# Interface mutations in a minibinder against a Kaiserbacteria repeat protein

The starting design is a 65-residue minibinder with two main helices joined by a loop, and the model cannot place it reliably on its target. That target is a tetratrico peptide repeat group 5 domain-containing protein from Candidatus Kaiserbacteria.

Target sequence: MTHDAAFYFANLGADVSRCITAAKQGNETRYEDSLARAYRTLGKLHKAARPEAYEEGLLMLRGLALARATPEALVSFQSSLDSLIGTFSVRLIA

Starting binder sequence: SEEDEGLSPEELAFRKGERITREVLEFYSDMVEAARRKNGGPKTPAEAKEISIALAAKIDELLAQ

Predicted starting complex, target first:
């Protein structure tokens, strides 16, 4: 089943949110599983042919990687992620 | 221009994104696998942090080209 960029961007956000939750819990196996899913979703987002959505998705994964290194950054990143998903998803649907 | 022959700006952007996606996945996978082989088991918490820092730097590198 093929979906548009807005669908895959929202799914990528959900995958990254699962990564954040797993990192906070110290659950490395769940973190790795969620991250692998996030990269698969990024590939699907890329094929949806919306370059700005793909680039934003890649920056989201960059932000996750940086936040993973510092526990305090995970909380701040989660707040930034929630705002990004809400704001950017509206642009994709329009 | 010779640079525009055969490929539109959209096609060039698509190929760049395809390459970046592949390279990021390969870079991450290689680092995790190397840690697993070194440890004979899962990567350590310190290795997970190092891999995350390296991954962010790799993404920056790829976006700069």
């Amino acid at each position: 089943m093929t979906h548009d960029a807005a669908f895959y961007f929202a799914n990528l956000g959900a995958d990254v949110s699962r990564c954040i939750t797993a990192a906070k819990q110290g659950n490395e196996t769940r973190y790795e599983d969620s991250l692998a899913r996030a990269y698969r979703t990024l590939g699907k987002l890329h094929k949806a042919a919306r370059p700005e959505a793909y680039e934003e998705g890649l920056l989201m994964l960059r932000g996750l990687a940086l936040a993973r290194a510092t526990p305090e950054a995970l909380v701040s990143f989660q707040s930034s992620l929630d705002s990004l998903i809400g704001t950017f998803s509206v642009r994709l649907i329009a | 221009s010779e640079e525009d022959e055969g490929l539109s700006p959209e096609e060039l952007a698509f190929r760049k994104g395809e390459r970046i996606t592949r390279e990021v996945l390969e870079f991450y996978s290689d680092m995790v696998e190397a840690a697993r082989r070194k440890n004979g088991g899962p990567k350590t918490p310190a290795e997970a942090k190092e891999i995350s820092i390296a991954l962010a730097a790799k993404i920056d590198e790829l976006l700069a080209q």

All structures and binding changes described here are computed, and none has been checked by experiment. Each step mutates the best design so far and is compared with it. Residues belong to the binder unless identified as the target's.

## Step 1. Val24Tyr, Ala48His and Asp60Tyr

Val24Tyr in helix 1, with Ala48His and Asp60Tyr in helix 2, is predicted to weaken binding. All three add bulky rings, and one removes a negative charge. Neither design has a dependable pose, so contacts cannot explain the loss.

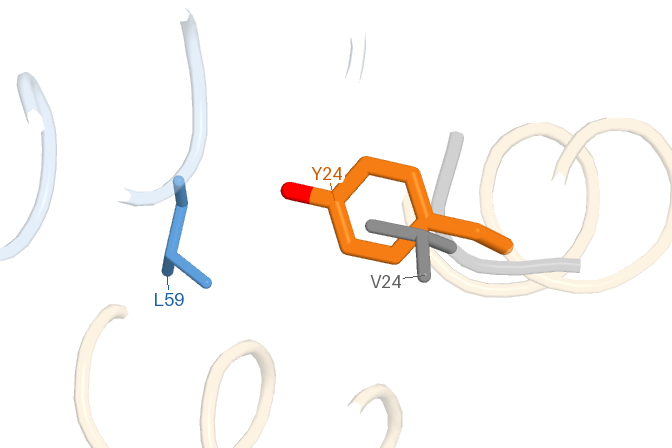
Val24Tyr near target Leu59, with the old binder laid onto the new pose, the old side chain in gray, the new in orange and the target residue in blue. Each close-up shows one of several predicted models, with close polar atoms joined by dashes; the text follows the consensus of the predictions, so the two can differ.

## Step 2. Phe14Trp and Ala48Gly

The variant with Phe14Trp and Ala48Gly ranks lower than the start. Tryptophan enlarges an aromatic side chain in helix 1, while glycine may loosen helix 2. The placement remains uncertain, and neither mutation is kept.

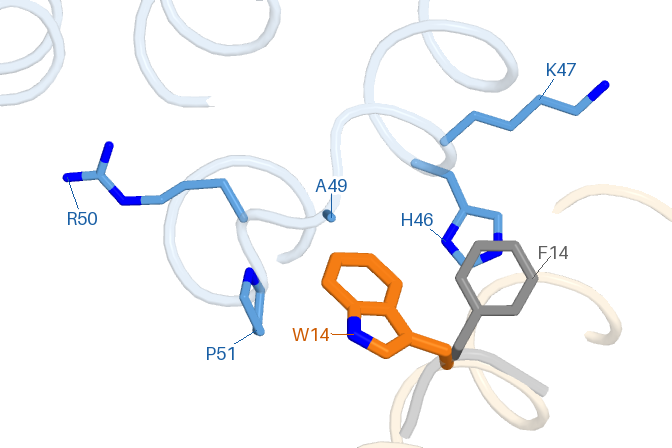
Phe14Trp with target His46, Lys47, Ala49, Arg50 and Pro51.

## Step 3. Ser52Ile and Ile59Trp

With Ser52Ile and Ile59Trp, the modelled interaction gets weaker. Both add hydrophobic bulk to helix 2, which generally helps only where there is room to bury it. No reliable pose emerges to show whether that room exists.

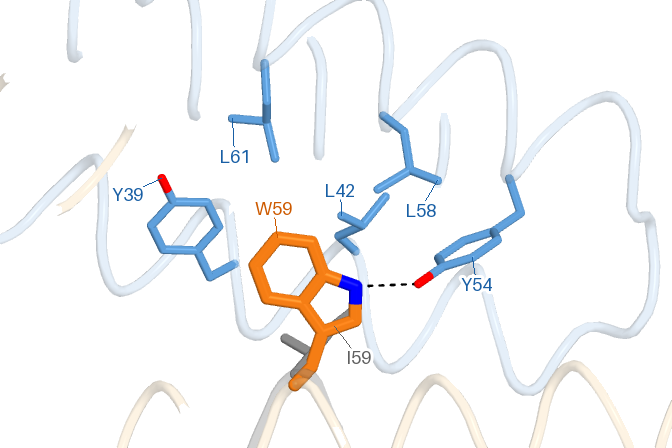
Ile59Trp with target Tyr39, Leu42, Tyr54, Leu58 and Leu61, the old binder laid onto the new pose.

## Step 4. Lys49Glu, Leu55Phe and Ile59Val

Combining Lys49Glu, Leu55Phe and Ile59Val gives a design predicted to bind more weakly. Helix 2 has a charge reversed, one hydrophobic side chain enlarged and another shortened. The binder still has no settled position, leaving the cause open.

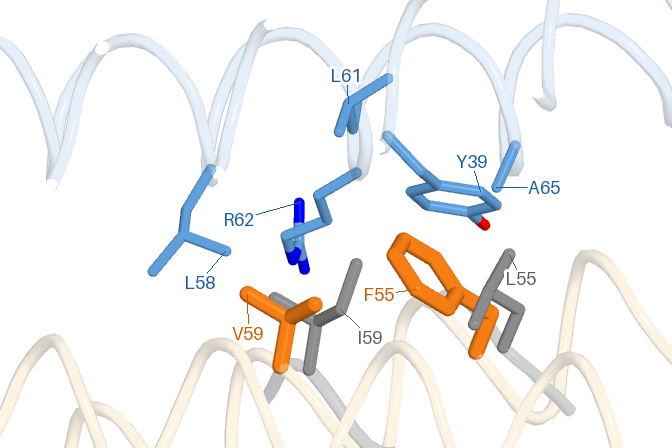
Leu55Phe and Ile59Val with target Tyr39, Leu58, Leu61, Arg62 and Ala65.

## Step 5. Lys43Leu and Ala56Trp

Lys43Leu in the loop and Ala56Trp in helix 2 together rank lower. They replace a charged residue and a small one with hydrophobic side chains, but the added nonpolar surface yields no well-defined interface.

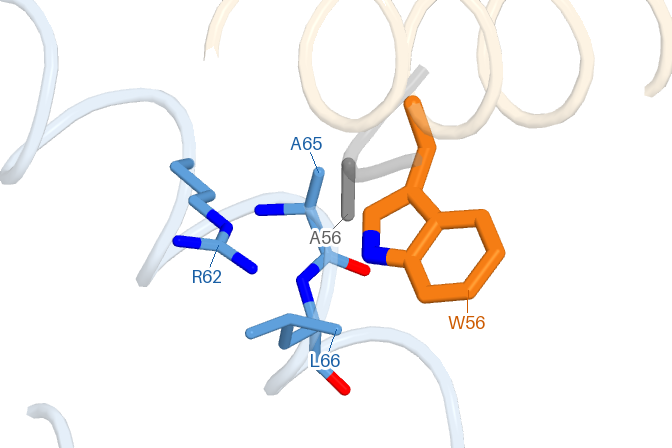
Ala56Trp with target Arg62, Ala65 and Leu66.

## Step 6. Glu18Lys, Val24Phe and Ala56Gln

Glu18Lys, Val24Phe and Ala56Gln are predicted to weaken binding. Helix 1 receives a charge reversal and an aromatic ring, and helix 2 a longer polar side chain. Contacts are again too uncertain to interpret, and the start remains the best design so far.

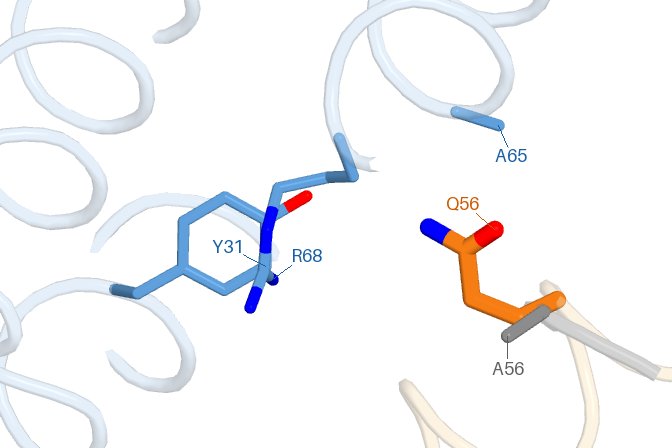
Ala56Gln with target Tyr31, Ala65 and Arg68, the old binder laid onto the new pose.

## Step 7. Leu55Val and Leu63Arg

With Leu55Val and Leu63Arg in helix 2, the modelled interaction gets much stronger, and both mutations are carried forward. The binder now takes a defined position against the target's helices. Val55 rests on target Ala65, while Arg63 forms a salt bridge with target Glu55 and lies against target Leu58 and Leu59.

Arginine suits such a mixed patch, since its carbon chain can cover the leucines while its charged tip reaches the acid. The shorter valine may let the helices approach more closely. The mutations arrive together, so their shares of the gain are unknown.

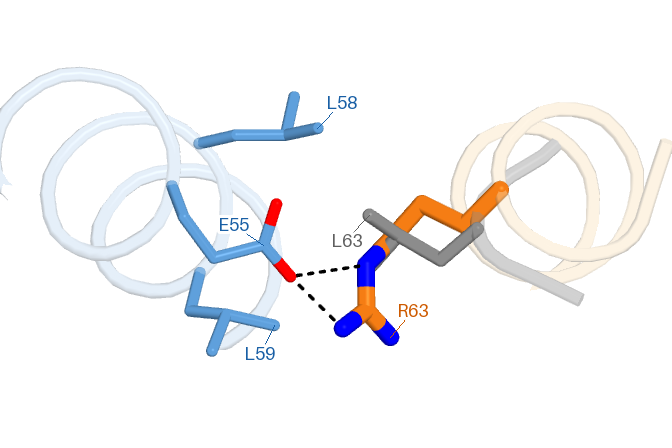
Leu63Arg with target Glu55, Leu58 and Leu59.

## Step 8. Lys43Arg and Ile53Val

Lys43Arg with Ile53Val ranks far lower than the step 7 design. In the loop, Lys43 forms salt bridges with target Glu28 and Glu32, whereas arginine keeps only the one to Glu32. In helix 2, Ile53 sits against target Ala69, which valine only grazes.

Tyr28 gains a contact with target Tyr39, apparently without compensating. The lost contacts may contribute, but it is unclear why such conservative substitutions cost so much. Both are dropped.

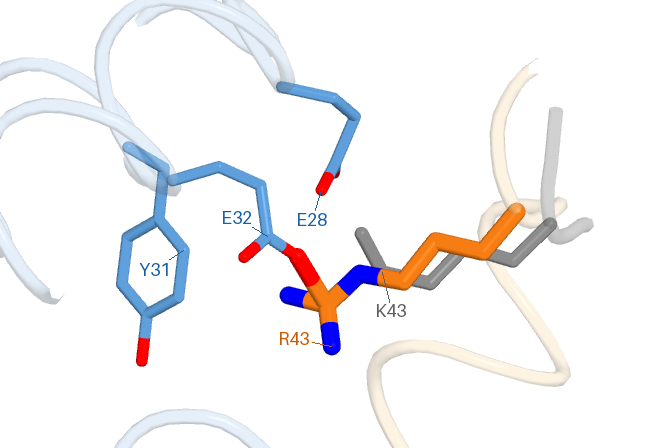
Lys43Arg with target Glu28, Tyr31 and Glu32.

## Step 9. Lys49Glu and Ala56Asp

Lys49Glu and Ala56Asp, both in helix 2, are predicted to weaken binding greatly. Beforehand, Lys49 brushes target Arg68 and Ala69, and Ala56 fits against target Leu66. Afterwards, the binder has no reliable placement. A plausible cause is the cost of pressing a charged aspartate against leucine, although the reversal at position 49 may also matter.

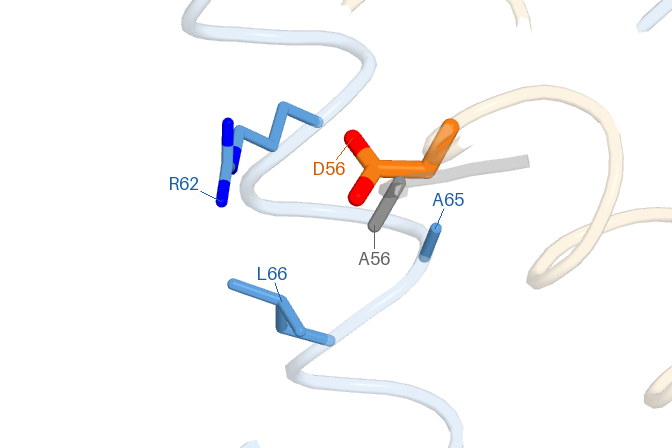
Ala56Asp with target Arg62, Ala65 and Leu66.

## Step 10. Glu18Asp, Leu25Tyr and Lys43Pro

The design with Glu18Asp, Leu25Tyr and Lys43Pro is predicted to bind more tightly and becomes the best design so far. In helix 1, Leu25 contacts target Tyr39, and the broader tyrosine ring extends this packing to target Ala36. Asp18 keeps the backbone hydrogen bond to target His46, but exchanges packing against that residue for a salt bridge with target Lys47.

Pro43 still touches target Glu28 and may stiffen the loop. It gives up the lysine's salt bridges, which suggests they are dispensable in this setting. The pose also shifts, so no single mutation can take the credit.

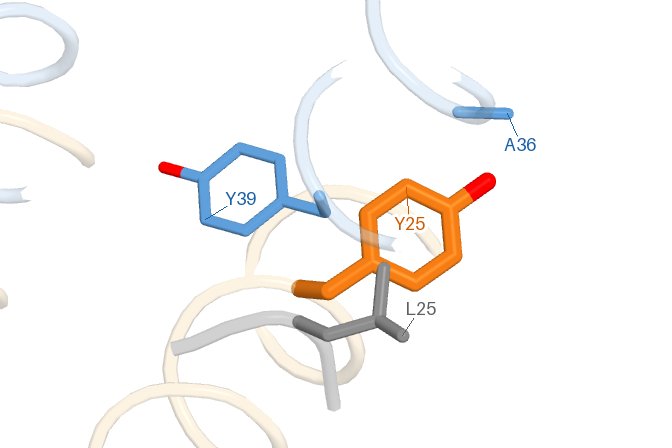
Leu25Tyr with target Ala36 and Tyr39.

## Step 11. Ile20Leu and Ala56Trp

Ile20Leu and Ala56Trp make the modelled interaction much weaker. In the step 10 design, Ile20 of helix 1 meets target Leu58 and Ala56 meets target Leu66, but the variant cannot be placed with confidence. Leucine changes only the branching at position 20, so crowding by the much larger tryptophan is the likelier explanation.

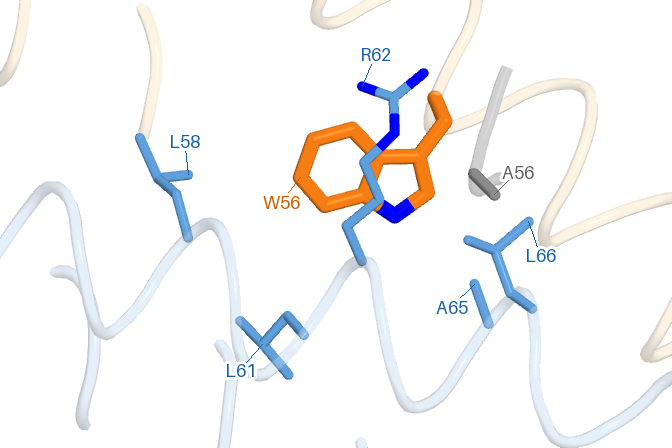
Ala56Trp with target Leu58, Leu61, Arg62, Ala65 and Leu66.

## Step 12. Gly17Tyr and Ala56Asp

The pair Gly17Tyr and Ala56Asp ranks far lower, and the defined pose is lost. Gly17 in helix 1 makes a backbone hydrogen bond to target Tyr54, a close approach that may leave no space for a ring. Aspartate again puts a charge where alanine meets target Leu66. Either change could disrupt the fit.

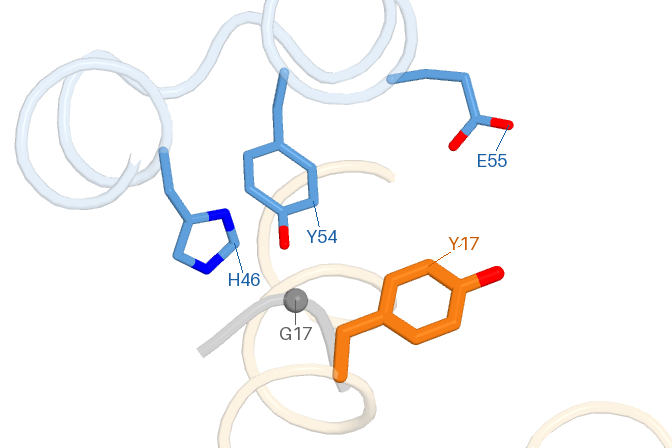
Gly17Tyr with target His46, Tyr54 and Glu55, the variant laid onto the earlier design's pose.

## Step 13. Thr21Trp, Ser52Leu and Ile59Trp

Predicted binding weakens sharply with Thr21Trp, Ser52Leu and Ile59Trp. Thr21 in helix 1 uses both sides of its chemistry, touching target Leu42 and hydrogen bonding to target Tyr54. In helix 2, Ser52 lies against target Ala65 and Arg68, and Ile59 against target Leu58 and Arg62. Enlarging all three probably overfills the interface, and no dependable pose remains.

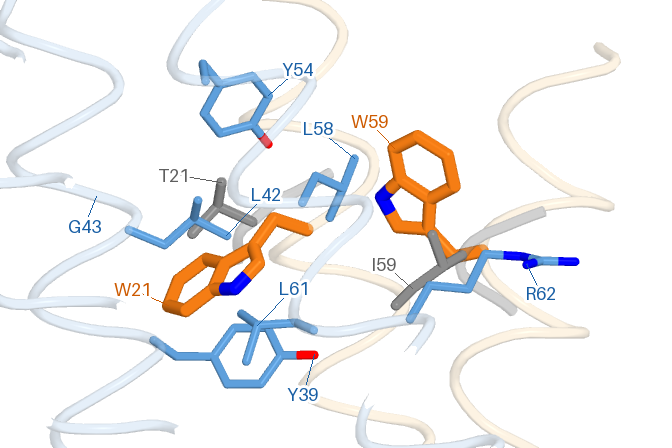
Thr21Trp and Ile59Trp with target residues including Leu42, Tyr54, Leu58 and Arg62, the variant laid onto the earlier design's pose.

## Step 14. Thr21Tyr, Val32Lys and Ala56Trp

A design carrying Thr21Tyr, Val32Lys and Ala56Trp is predicted to bind far more weakly, and its placement is uncertain. Val32 in helix 1 rests against target Glu32, so a lysine could in principle pair with that acid. Any such benefit may be outweighed by large rings where Thr21 meets target Leu42 and Tyr54 and where Ala56 meets target Leu66.

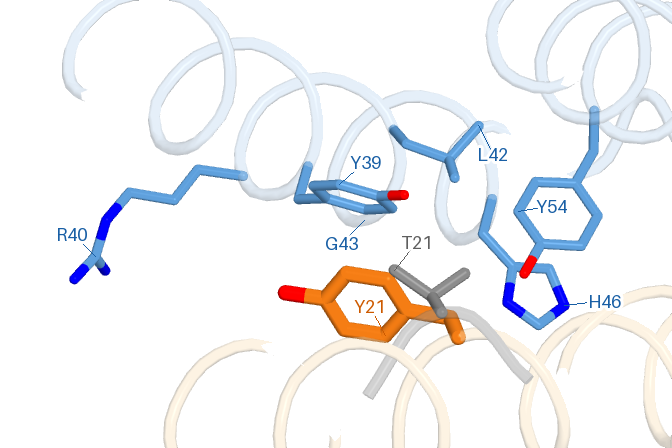
Thr21Tyr with target Tyr39, Arg40, Leu42, Gly43, His46 and Tyr54.

## Step 15. Gly17Ser and Arg63Lys

Gly17Ser with Arg63Lys ranks far lower, leaving the step 10 design in place. Ser17 retains the backbone hydrogen bond to target Tyr54 and adds packing against target His46 and Tyr54. Lys63, like the arginine, pairs with target Glu55 and touches target Leu58.

These contacts do not explain the large loss. Serine may crowd a site suited to glycine, or lysine may hold the acid less well than arginine's broad guanidinium group does.

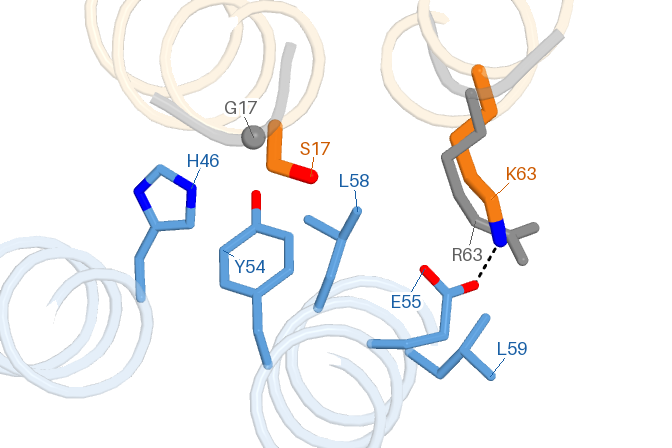
Arg63Lys and Gly17Ser with target His46, Tyr54, Glu55, Leu58 and Leu59.

## Step 16. Asp18Glu and Ile53Ala

Asp18Glu and Ile53Ala are predicted to strengthen binding, and both are kept. Position 18 returns to glutamate, retaining the backbone hydrogen bond to target His46 but losing the salt bridge with target Lys47, which therefore appears unnecessary.

In the step 10 design, Ile53 only skims target Ala65. Alanine lightly touches target Ala65 and Ala69, and neighbouring Ser52 gains packing against target Ala69. Less bulk may let this part of helix 2 settle closer. Valine here was part of a large loss in step 8, however, so any benefit of trimming may depend on the pose and accompanying mutations.

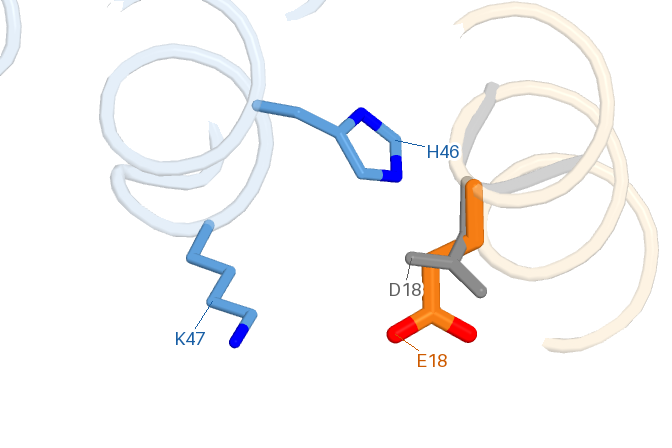
Asp18Glu with target His46 and Lys47.

## Step 17. Arg36Asn and Ser52Lys

With Arg36Asn and Ser52Lys, the modelled interaction gets much weaker and the pose becomes unreliable. Arg36 in helix 1 hydrogen bonds to target Thr29 and forms a salt bridge with target Glu32, a pairing that the shorter, neutral asparagine cannot reproduce. Ser52 nestles against target Ala65, Arg68 and Ala69, where lysine would add bulk and a positive charge beside the arginine. Both effects may contribute.

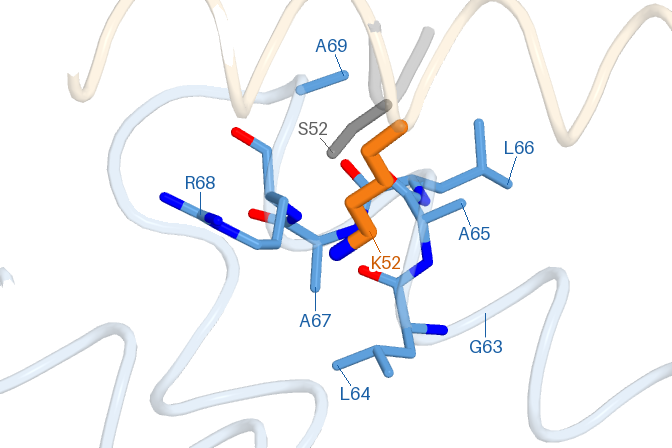
Ser52Lys with target residues including Ala65, Arg68 and Ala69, the variant laid onto the earlier design's pose.

## The final design and what the target favors

The step 16 design is the best overall, ranking far higher than the start with a confidently predicted interface. It differs from the start by Leu25Tyr, Lys43Pro, Ile53Ala, Leu55Val and Leu63Arg.

Final binder sequence: SEEDEGLSPEELAFRKGERITREVYEFYSDMVEAARRKNGGPPTPAEAKEISAAVAAKIDELRAQ

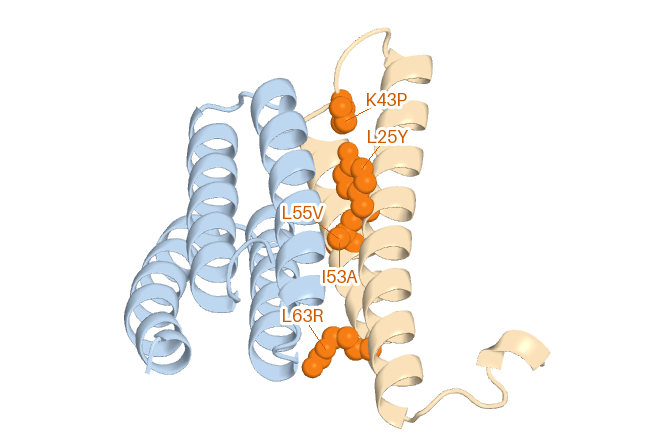
The whole final complex, with the target in pale blue, the binder in pale orange and side chains that differ from the start as orange spheres.

The predictions favor a binder that lays two helices closely against the target's helical face. On helix 1, aromatic Phe14 covers target His46 and Lys47, while Val24, Tyr25 and Tyr28 cover the patch formed by target Leu35, Ala36 and Tyr39. Between them, compact Gly17 and Thr21 hydrogen bond to target Tyr54, and Ile20 joins Ile59 of helix 2 on target Leu58. Helix 2 fares best with small side chains at positions 52, 53, 55 and 56, facing target Ala65, Leu66 and Ala69.

Complementary charges flank this packing: Arg36 pairs with target Glu32, Asp60 with target Arg62, and Arg63 with target Glu55. In the loop, uncharged Pro42 and Pro43 appear sufficient against target Glu28.

The predictions disfavor a side chain at position 17, large rings at 21 or 59, bulk or charge at 52 and 56, and replacement of Arg36 or Arg63. Each of these preferences is inferred from combined mutations. The most consistent is for alanine at position 56, where every variant carrying tryptophan, glutamine or aspartate ranks lower.